# Fitting a nanobody to ribosomal protein uL18

How can a binder grip a surface where a little exposed hydrocarbon lies among charged side chains and polar backbone? It has to cover the greasy parts while replacing the hydrogen bonds that polar groups lose when water is pushed away. That is the problem at this helix-and-loop site on bacterial large ribosomal subunit protein uL18.

Target sequence: MKLKNRSSAKVTKRLKNKARIRKKVDGSAERPRLAVYRSGRHVYAQIIDDSTGKTLVSFSTLQGDIKAKNIDSAKKVGAELAKLALSKNIKNVVFDRSGYVFHGRVKAVADGAREAGLSF

Starting nanobody: QVQLVESGGGLVQAGGSLRLSCTASGRTVSTMNFAWFRQAPGKEREFLATVIWSTGSTYYMDSVKGRFTISRDKGKNTVYLQMDSLKPEDTAVYYCTAWTRGPGGKDYWGQGTQVTVSS

Computed backbone of the complex, before any changes:
């Protein structure tokens, strides 16, 4: 994907990485895709069945009593997302870092989800 | 292939305690996650708690946090659910489940054990 005259170099690089990753990461009904992204100081996570295009569950730092915008808050997002997924009997996912480096808040979402029982 | 057998259910008075066991047999459990669910009559199956076999890490739904404790005993290939301060609302069939990751990974369910909490 190309973004002309609308993005910083960082945003353009992330979108190139996101597109490259999506060629290799695809979710299904049996093993849906856990995608993570950041907007401003917030972290968002979704579990998506790519075969139908449906978002099965989602959670973010905008929800609940998650006020701090740090590693611990991202970990709580991951744990709460896993709670919602397990309530729908979704146990296995494929993790998609969505073009971000697997570090900081992105890694924290993954860690929280795994600690709460999601397998990936 | 893995088989899960729950035990420890029964009739208990409100305020009482009960410990459920889930014994796993078959191939490797070391890469599995375990959970307890329950289903009350006329309701959908409800997720309660998880334990990661390898690390012992646990997670609880708010409805049972502080009253229920999930644990595992590697020597006995057994996952437990310690249930304290039981209420009539906890009356349900309790199910143990386990799963592995990856394509073709399967989840396994026990047949369930009945817990009845009388007031």
């Amino acid at each position: 994907m190309k973004l002309k005259n609308r993005s910083s170099a960082k945003v353009t690089k992330r979108l190139k990485n996101k597109a490259r990753i999506r060629k290799k990461v695809d979710g299904s009904a049996e093993r849906p895709r856990l995608a993570v992204y950041r907007s401003g100081r917030h972290v968002y996570a979704q579990i998506i069945d790519d075969s139908t295009g449906k978002t099965l569950v989602s959670f973010s730092t905008l929800q609940g009593d998650i006020k701090a915008k740090n590693i611990d808050s991202a970990k709580k997002v991951g744990a709460e997302l896993a709670k919602l997924a397990l309530s729908k009997n979704i146990k296995n996912v494929v993790f998609d870092r969505s073009g971000y480096v697997f570090h900081g808040r992105v890694k924290a979402v993954a860690d929280g989800a795994r600690e709460a029982g999601l397998s990936f | 292939q893995v088989q899960l057998v729950e035990s420890g259910g029964g009739l208990v008075q409100a305020g009482g305690s009960l410990r459920l066991s889930c014994t796993a047999s078959g191939r490797t459990v070391s890469t599995m996650n375990f959970a307890w669910f329950r289903q009350a009559p006329g309701k959908e199956r409800e997720f309660l708690a998880t334990v990661i076999w390898s690390t012992g890490s646990t997670y609880y739904m708010d409805s049972v946090k502080g009253r229920f404790t999930i644990s595992r005993d590697k020597g006995k290939n057994t996952v437990y659910l310690q249930m304290d301060s039981l209420k009539p609302e906890d009356t349900a069939v309790y199910y143990c489940t386990a799963w592995t990751r990856g394509p073709g990974g399967k989840d396994y369910w026990g047949q369930g054990t009945q817990v009845t909490v009388s007031s």

All structures and binding outcomes here are predictions from a modeled interface, not measurements. Residues are numbered sequentially along each chain, without an antibody numbering scheme. Every trial mutates the baseline, the best nanobody so far, whose binding loops are CDR1, CDR2 and CDR3.

## Trial 1

Q: What does R101L do in CDR3?

A: Predicted binding is much weaker. The binder's Arg101 rests against target Ser119, and with the shorter, uncharged leucine the model finds no reliable binding position. Arginine may support this particular version of the loop, though its contact hardly explains so large a loss. The baseline stays.

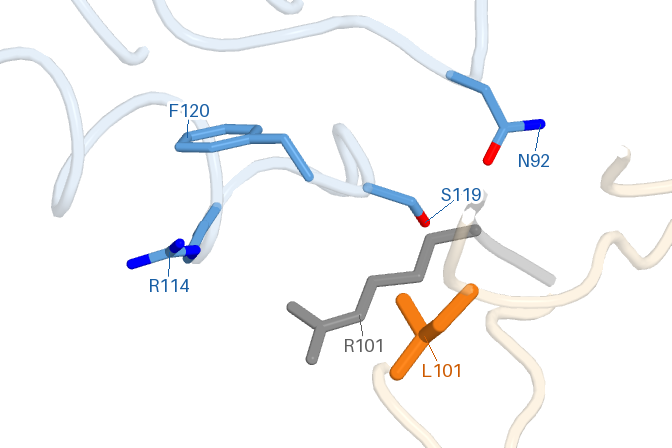
R101L is shown near target Asn92, Arg114, Ser119 and Phe120, with the old side chain gray, the new one orange and target residues blue. Only one of the repeated predictions is pictured each time, with dashes for its possible hydrogen bonds; only those that persist from model to model count as bonds in the text.

## Trial 2

Q: What happens when G102Q and G105Q give CDR3 glycines polar side chains?

A: Predicted binding is about the same. The binder loses a glancing contact with target Asn92 at position 102 and picks one up at 105. Neither glutamine finds a firm partner, and neither is kept.

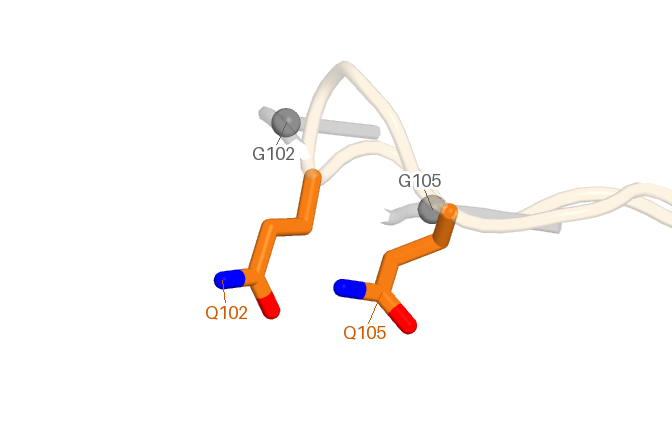
G102Q and G105Q are shown with the old binder overlaid on the new pose and no target residue close enough to draw.

## Trial 3

Q: How does T50V fare in CDR2?

A: It is expected to make little difference. The binder's Thr50 skims target Leu86, Ala116 and Gly117. Valine, with a methyl in place of the hydroxyl, settles against Leu86, but this hydrophobic match brings no clear net gain. Threonine stays.

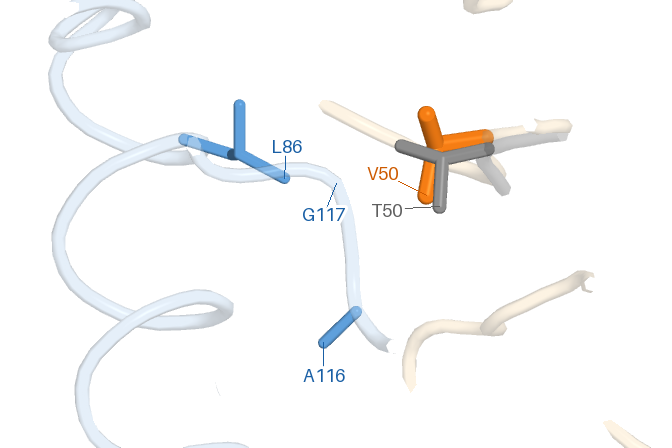
T50V is shown beside target Leu86, Ala116 and Gly117.

## Trial 4

Q: What follows from G102P in CDR3?

A: The nanobody is predicted to bind more tightly. Glycine only brushes target Asn92, whereas proline lies against target Arg31, Asn92, Ser119 and Phe120. The backbone of binder Gly105 also gains a hydrogen bond to Asn92. Proline's ring probably supplies contact surface while restricting the loop to a useful shape. G102P enters the baseline.

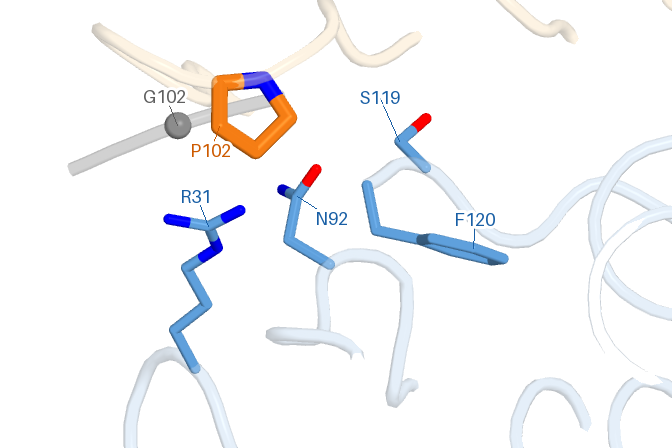
G102P is shown with target Arg31, Asn92, Ser119 and Phe120.

## Trial 5

Q: What comes of combining I52L and S57V in CDR2 with W99F in CDR3?

A: Predicted binding is far weaker, and no convincing complex emerges. In the baseline, binder Trp99 covers target Leu86, Lys91 and Gly117 and hydrogen-bonds to Ser119 and the Gly117 backbone. Binder Ser57 bonds to the backbone of target Glu115, while Ile52 makes only light contact. Phenylalanine and valine lack side-chain hydrogen-bonding groups, a plausible cost, but the mutations cannot be judged separately. All are dropped.

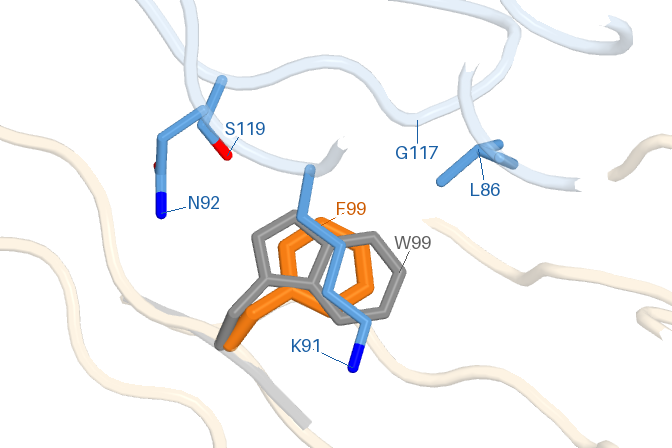
W99F is shown on the earlier design's pose, near target Leu86, Lys91, Gly117 and Ser119.

## Trial 6

Q: How does CDR3 respond to R101I, P102G and D107S?

A: The set is expected to hurt badly. It removes the arginine beside target Ser119, the proline that reaches target Arg31 and Phe120, and the aspartate that forms a salt bridge with target Lys91. The variant cannot be placed with confidence, and no single loss can be blamed. The baseline is unchanged.

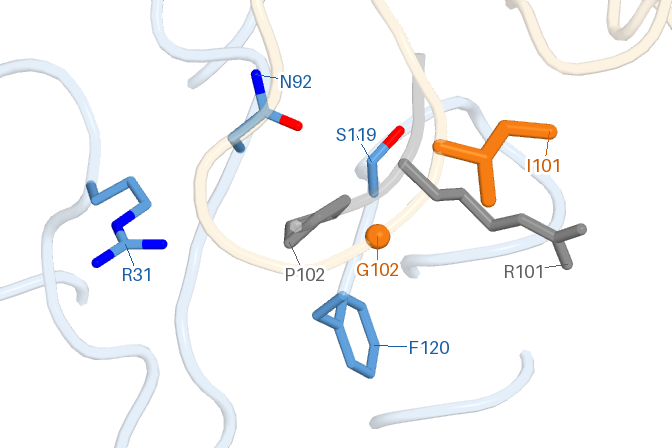
P102G and R101I are shown with target Arg31, Asn92, Ser119 and Phe120.

## Trial 7

Q: What about Y59W in CDR2 together with T100G in CDR3?

A: Predicted binding is stronger. The binder's Tyr59 lies along target Ala79, Lys83, Glu115 and Ala116. Tryptophan instead covers Lys83 and Leu86 and hydrogen-bonds to the Ala116 backbone. Where binder Thr100 grazes target Asn92 and Ser119, glycine makes a backbone hydrogen bond to Ser119.

Elsewhere, binder Phe37 gains contact with target Asn89. Binder Asn33 loses its packing against target Gly117 and its bond to Ser119, and binder Thr50 loses a bond to the target's Ala116 backbone. A broad ring with a hydrogen-bond donor, a more pliable CDR3, or both may outweigh those losses. Both mutations are carried forward.

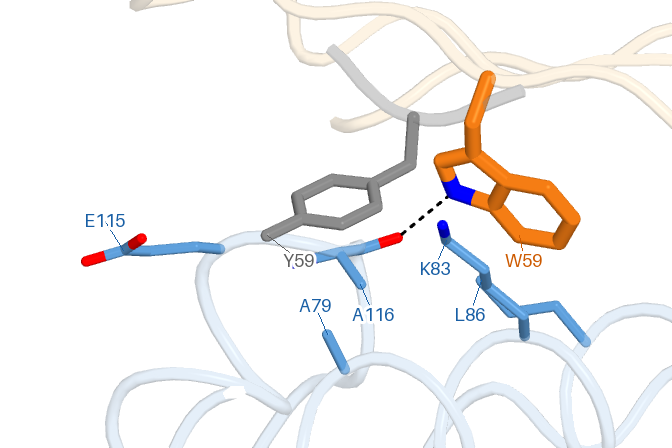
Y59W is shown with target Ala79, Lys83, Leu86, Glu115 and Ala116.

## Trial 8

Q: What does R101L do on this baseline?

A: Predicted binding hardly changes. The binder's Arg101 now sits near target Arg114, another positive charge, while leucine has no lasting contact. Binder Trp59 gains contact with target Ala116, but Gly100 loses its bond to target Ser119, and Pro102 its packing against target Arg31 and Ser119. Gains and losses may cancel. The contrast with trial 1 suggests that a mutation's cost depends on its surroundings. Arginine remains.

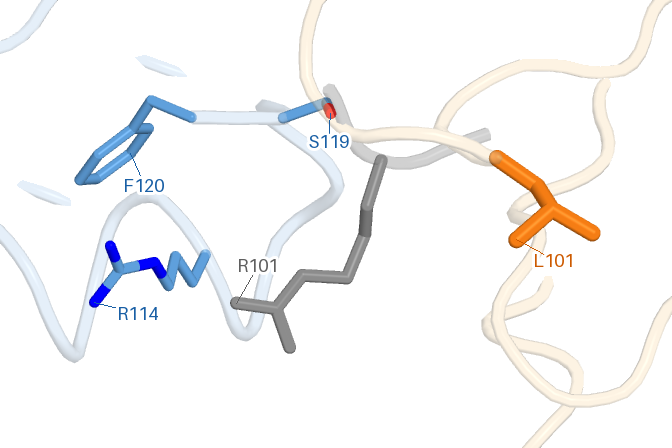
R101L is shown near target Arg114, Ser119 and Phe120.

## Trial 9

Q: What is the effect of N33S in CDR1 with T97A and G100T in CDR3?

A: The variant is predicted to bind much more weakly and has no dependable docked position. Each original binder residue makes a hydrogen bond: Asn33 to the backbone of target Gly117, Thr97 to target Lys91, and Gly100, through its backbone, to target Ser119. Serine's shorter reach, alanine's missing hydroxyl or threonine's branching could each disturb this network. None is kept.

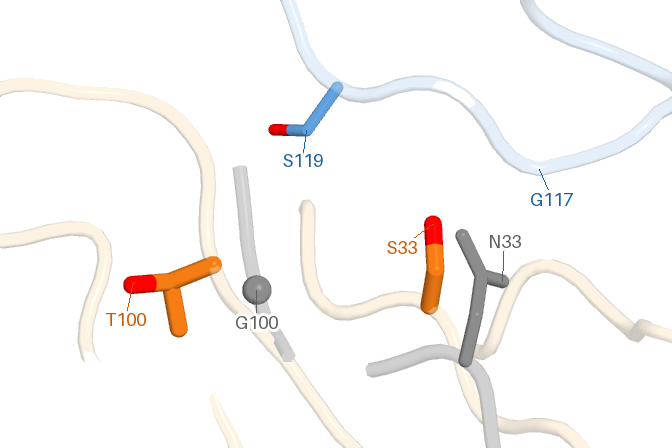
G100T and N33S are shown with target Gly117 and Ser119.

## Trial 10

Q: How does M32F in CDR1 affect the design?

A: Predicted binding stays about level. Neither methionine nor phenylalanine holds a contact with the target, so the aromatic ring apparently has nothing there to cover. The baseline keeps Met32.

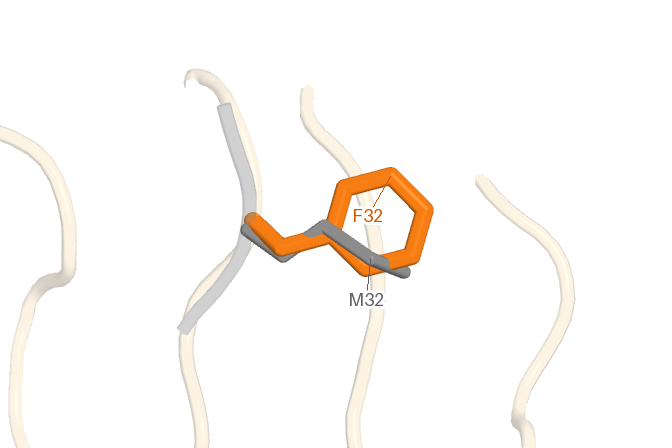
M32F is shown with no target residue near enough to draw.

## Trial 11

Q: What happens when S54R adds a positive charge to CDR2?

A: The nanobody is predicted to bind about as tightly as before. Serine has no regular partner on the target, and arginine finds none despite its length. The mutation is set aside.

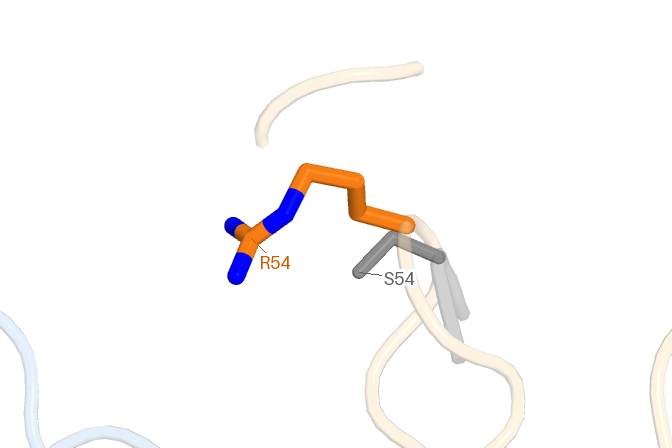
S54R is shown without target residues, as none lies close enough.

## Trial 12

Q: What does W99T do in CDR3?

A: It is expected to hurt greatly, and the binder's placement becomes uncertain. Its Trp99 lies against target Leu86 and Lys91 while hydrogen-bonding to the Gly117 backbone. Threonine is probably too small to do both jobs. Because this mutation comes alone, it points directly to the value of Trp99, which stays.

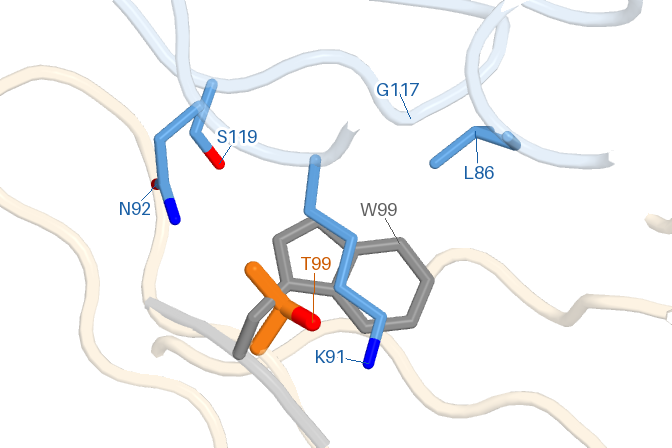
W99T is laid onto the earlier design's pose, beside target Leu86, Lys91, Gly117 and Ser119.

## Trial 13

Q: How do W53G and T55S in CDR2 fare alongside D107S in CDR3?

A: Together they are expected to help. Binder positions 53 and 55 have no persistent target contact before or after. At 107, aspartate's packing and salt bridge with target Lys91 give way to a serine hydrogen bond. A neutral hydroxyl costs less to strip of water than a carboxylate, and the CDR2 mutations might alter loop shape, but the contacts do not establish the cause. All three join the baseline.

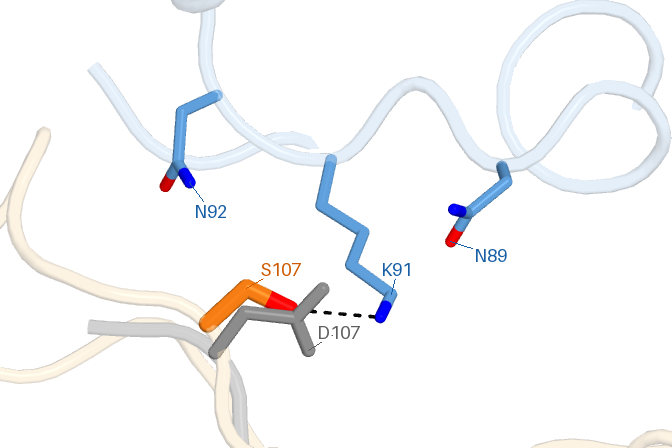
D107S is shown with target Asn89, Lys91 and Asn92.

## Trial 14

Q: What results from G100N in CDR3?

A: Predicted binding is weaker. The binder's Gly100 now only grazes target Ser119, and asparagine makes a backbone hydrogen bond to it, so the contacts do not explain the decline. The loop may prefer backbone angles that glycine adopts more easily. Gly100 stays.

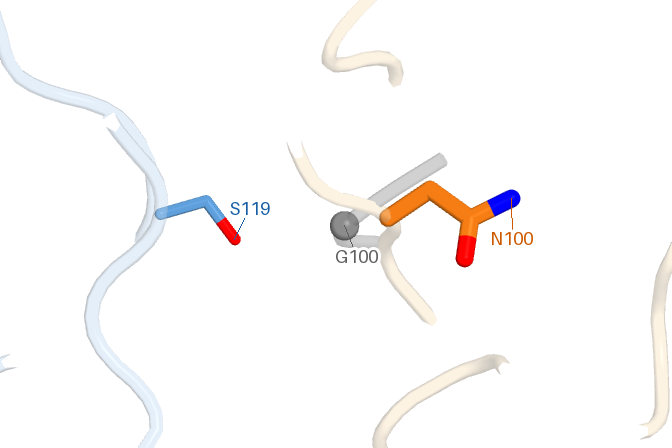
G100N is shown beside target Ser119.

## Trial 15

Q: What if all three loops change, through N33P, I52F and S107I?

A: Predicted binding is much weaker, with no trustworthy arrangement of the complex. In the baseline, Asn33 bonds to the backbone of target Gly117, Ile52 rests on target Ala116, and Ser107 bonds to target Lys91. Proline and isoleucine side chains cannot make those bonds, and phenylalanine may crowd its neighbors. Any of these could matter, and the set is discarded.

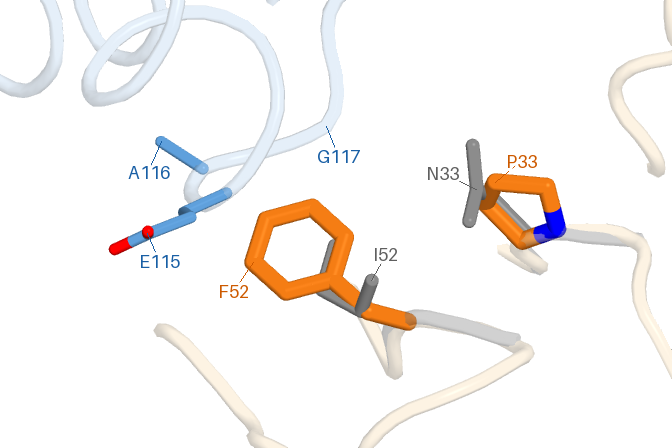
I52F and N33P are shown on the earlier design's pose, with target Glu115, Ala116 and Gly117.

## Trial 16

Q: What do T97D and G100S do in CDR3?

A: The pair is predicted to weaken binding greatly. Aspartate keeps threonine's packing against target Lys91 and replaces its hydrogen bond with a salt bridge, while binder Ser100 gains a backbone bond to target Ser119. These attractive contacts do not account for the result. Burying a charge or losing glycine's freedom may cost more than they return. Neither mutation is retained.

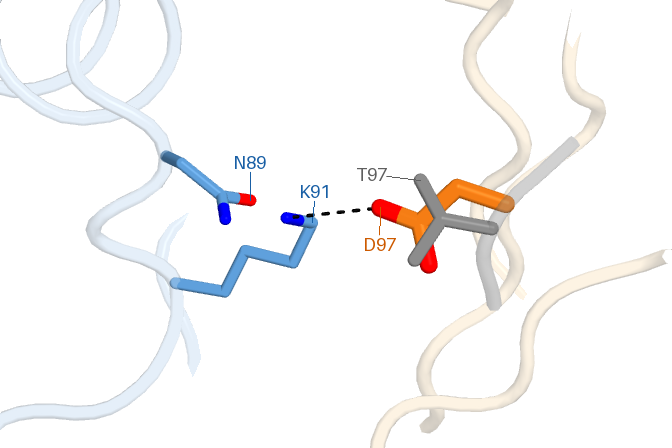
T97D is shown with target Asn89 and Lys91.

## Trial 17

Q: How does the design fare with W59Y in CDR2 and W99D in CDR3?

A: It is predicted to bind far more weakly and has no well-defined position on the target. Both binder tryptophans touch target Leu86 and hydrogen-bond to the target backbone. Tyrosine serves at 59 in earlier baselines, so a small, charged aspartate beside Leu86 is the likelier culprit, though this trial does not isolate it. Both tryptophans remain.

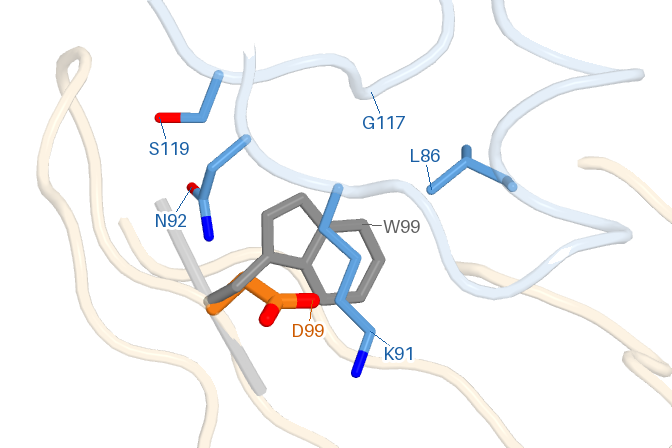
W99D is overlaid on the earlier design's pose, near target Leu86, Lys91, Gly117 and Ser119.

## Trial 18

Q: What does W59M do by itself in CDR2?

A: Predicted binding is much weaker. Methionine still lies against target Lys83 but loses tryptophan's contact with Leu86 and its bond to the Ala116 backbone. Hydrophobic character alone seems insufficient where a broad ring can also donate a hydrogen bond. The baseline keeps Trp59.

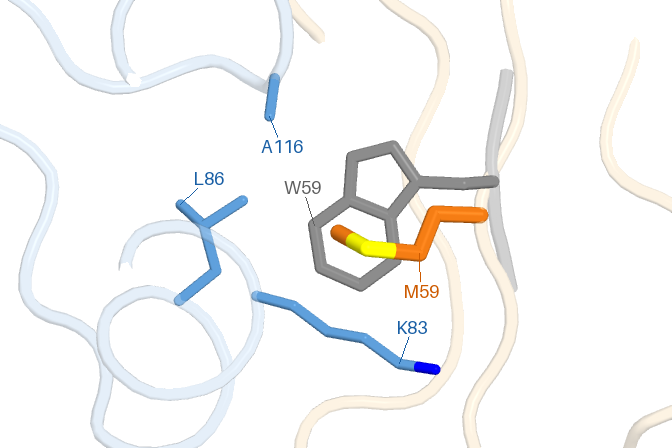
W59M is shown with target Lys83, Leu86 and Ala116.

## Trial 19

Q: What follows from G100D and P102G in CDR3?

A: They are expected to hurt. Binder Asp100 replaces glycine's light touch on target Ser119 with a backbone hydrogen bond. Binder Pro102 by now only skims Ser119, and glycine there brushes target Asn92, Ser119 and Phe120. With little contact lost, the cost may lie in shifting where the loop is flexible and where it is stiff. Neither mutation is adopted.

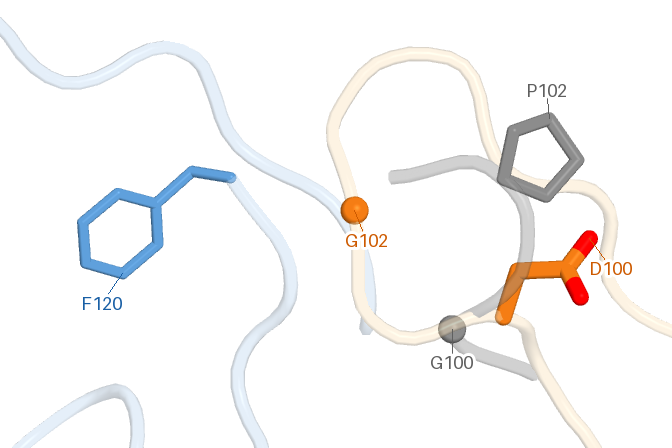
P102G and G100D are shown near target Phe120, with the old binder overlaid on the new pose.

## The final design

The best design is that of trial 13. It carries W53G, T55S, Y59W, T100G, G102P and D107S, and is predicted to bind much more tightly than the starting nanobody.

Final sequence: QVQLVESGGGLVQAGGSLRLSCTASGRTVSTMNFAWFRQAPGKEREFLATVIGSSGSTWYMDSVKGRFTISRDKGKNTVYLQMDSLKPEDTAVYYCTAWGRPPGGKSYWGQGTQVTVSS

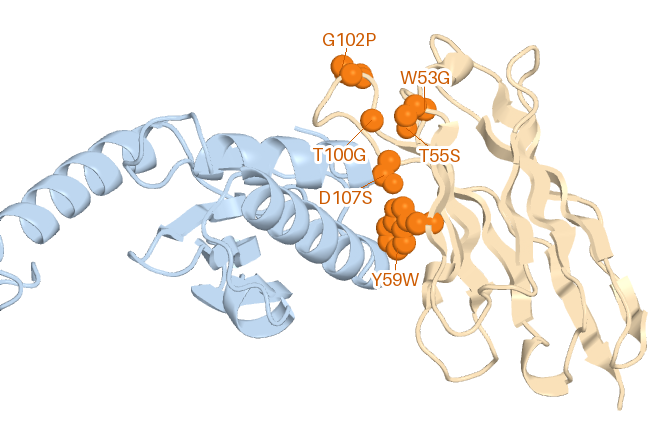
The whole final complex is shown with the target pale blue, the binder pale orange and side chains that differ from the start as orange spheres.

## What this target wants from a binder

The predictions favor tryptophan at binder positions 59 and 99. Each covers target Leu86 and a lysine while hydrogen-bonding to the target backbone, at Ala116 and Gly117 respectively. Binder Asn33 also bonds to Gly117, and Ile52 rests on Ala116. The binder's framework adds contacts that no trial tests: Phe47 and Met61 around target Ser87, and Phe37 and Trp109 at target Asn89.

In CDR3, the favored pattern is a flexible glycine at 100 and a rigid proline at 102. These may position binder Pro103 against target Phe120, and the backbones of binder Gly104 and Gly105 against target Ser119 and Asn92. Small, neutral hydroxyl side chains at 97 and 107 appear to suit target Lys91, although that evidence comes from combined mutations.

The predictions argue against shrinking either tryptophan, adding a side chain at 100, or replacing several hydrogen-bonding residues at once. Larger side chains at binder positions 32 and 54 bring no expected benefit, and a new hydrogen bond or salt bridge does not by itself mean stronger predicted binding.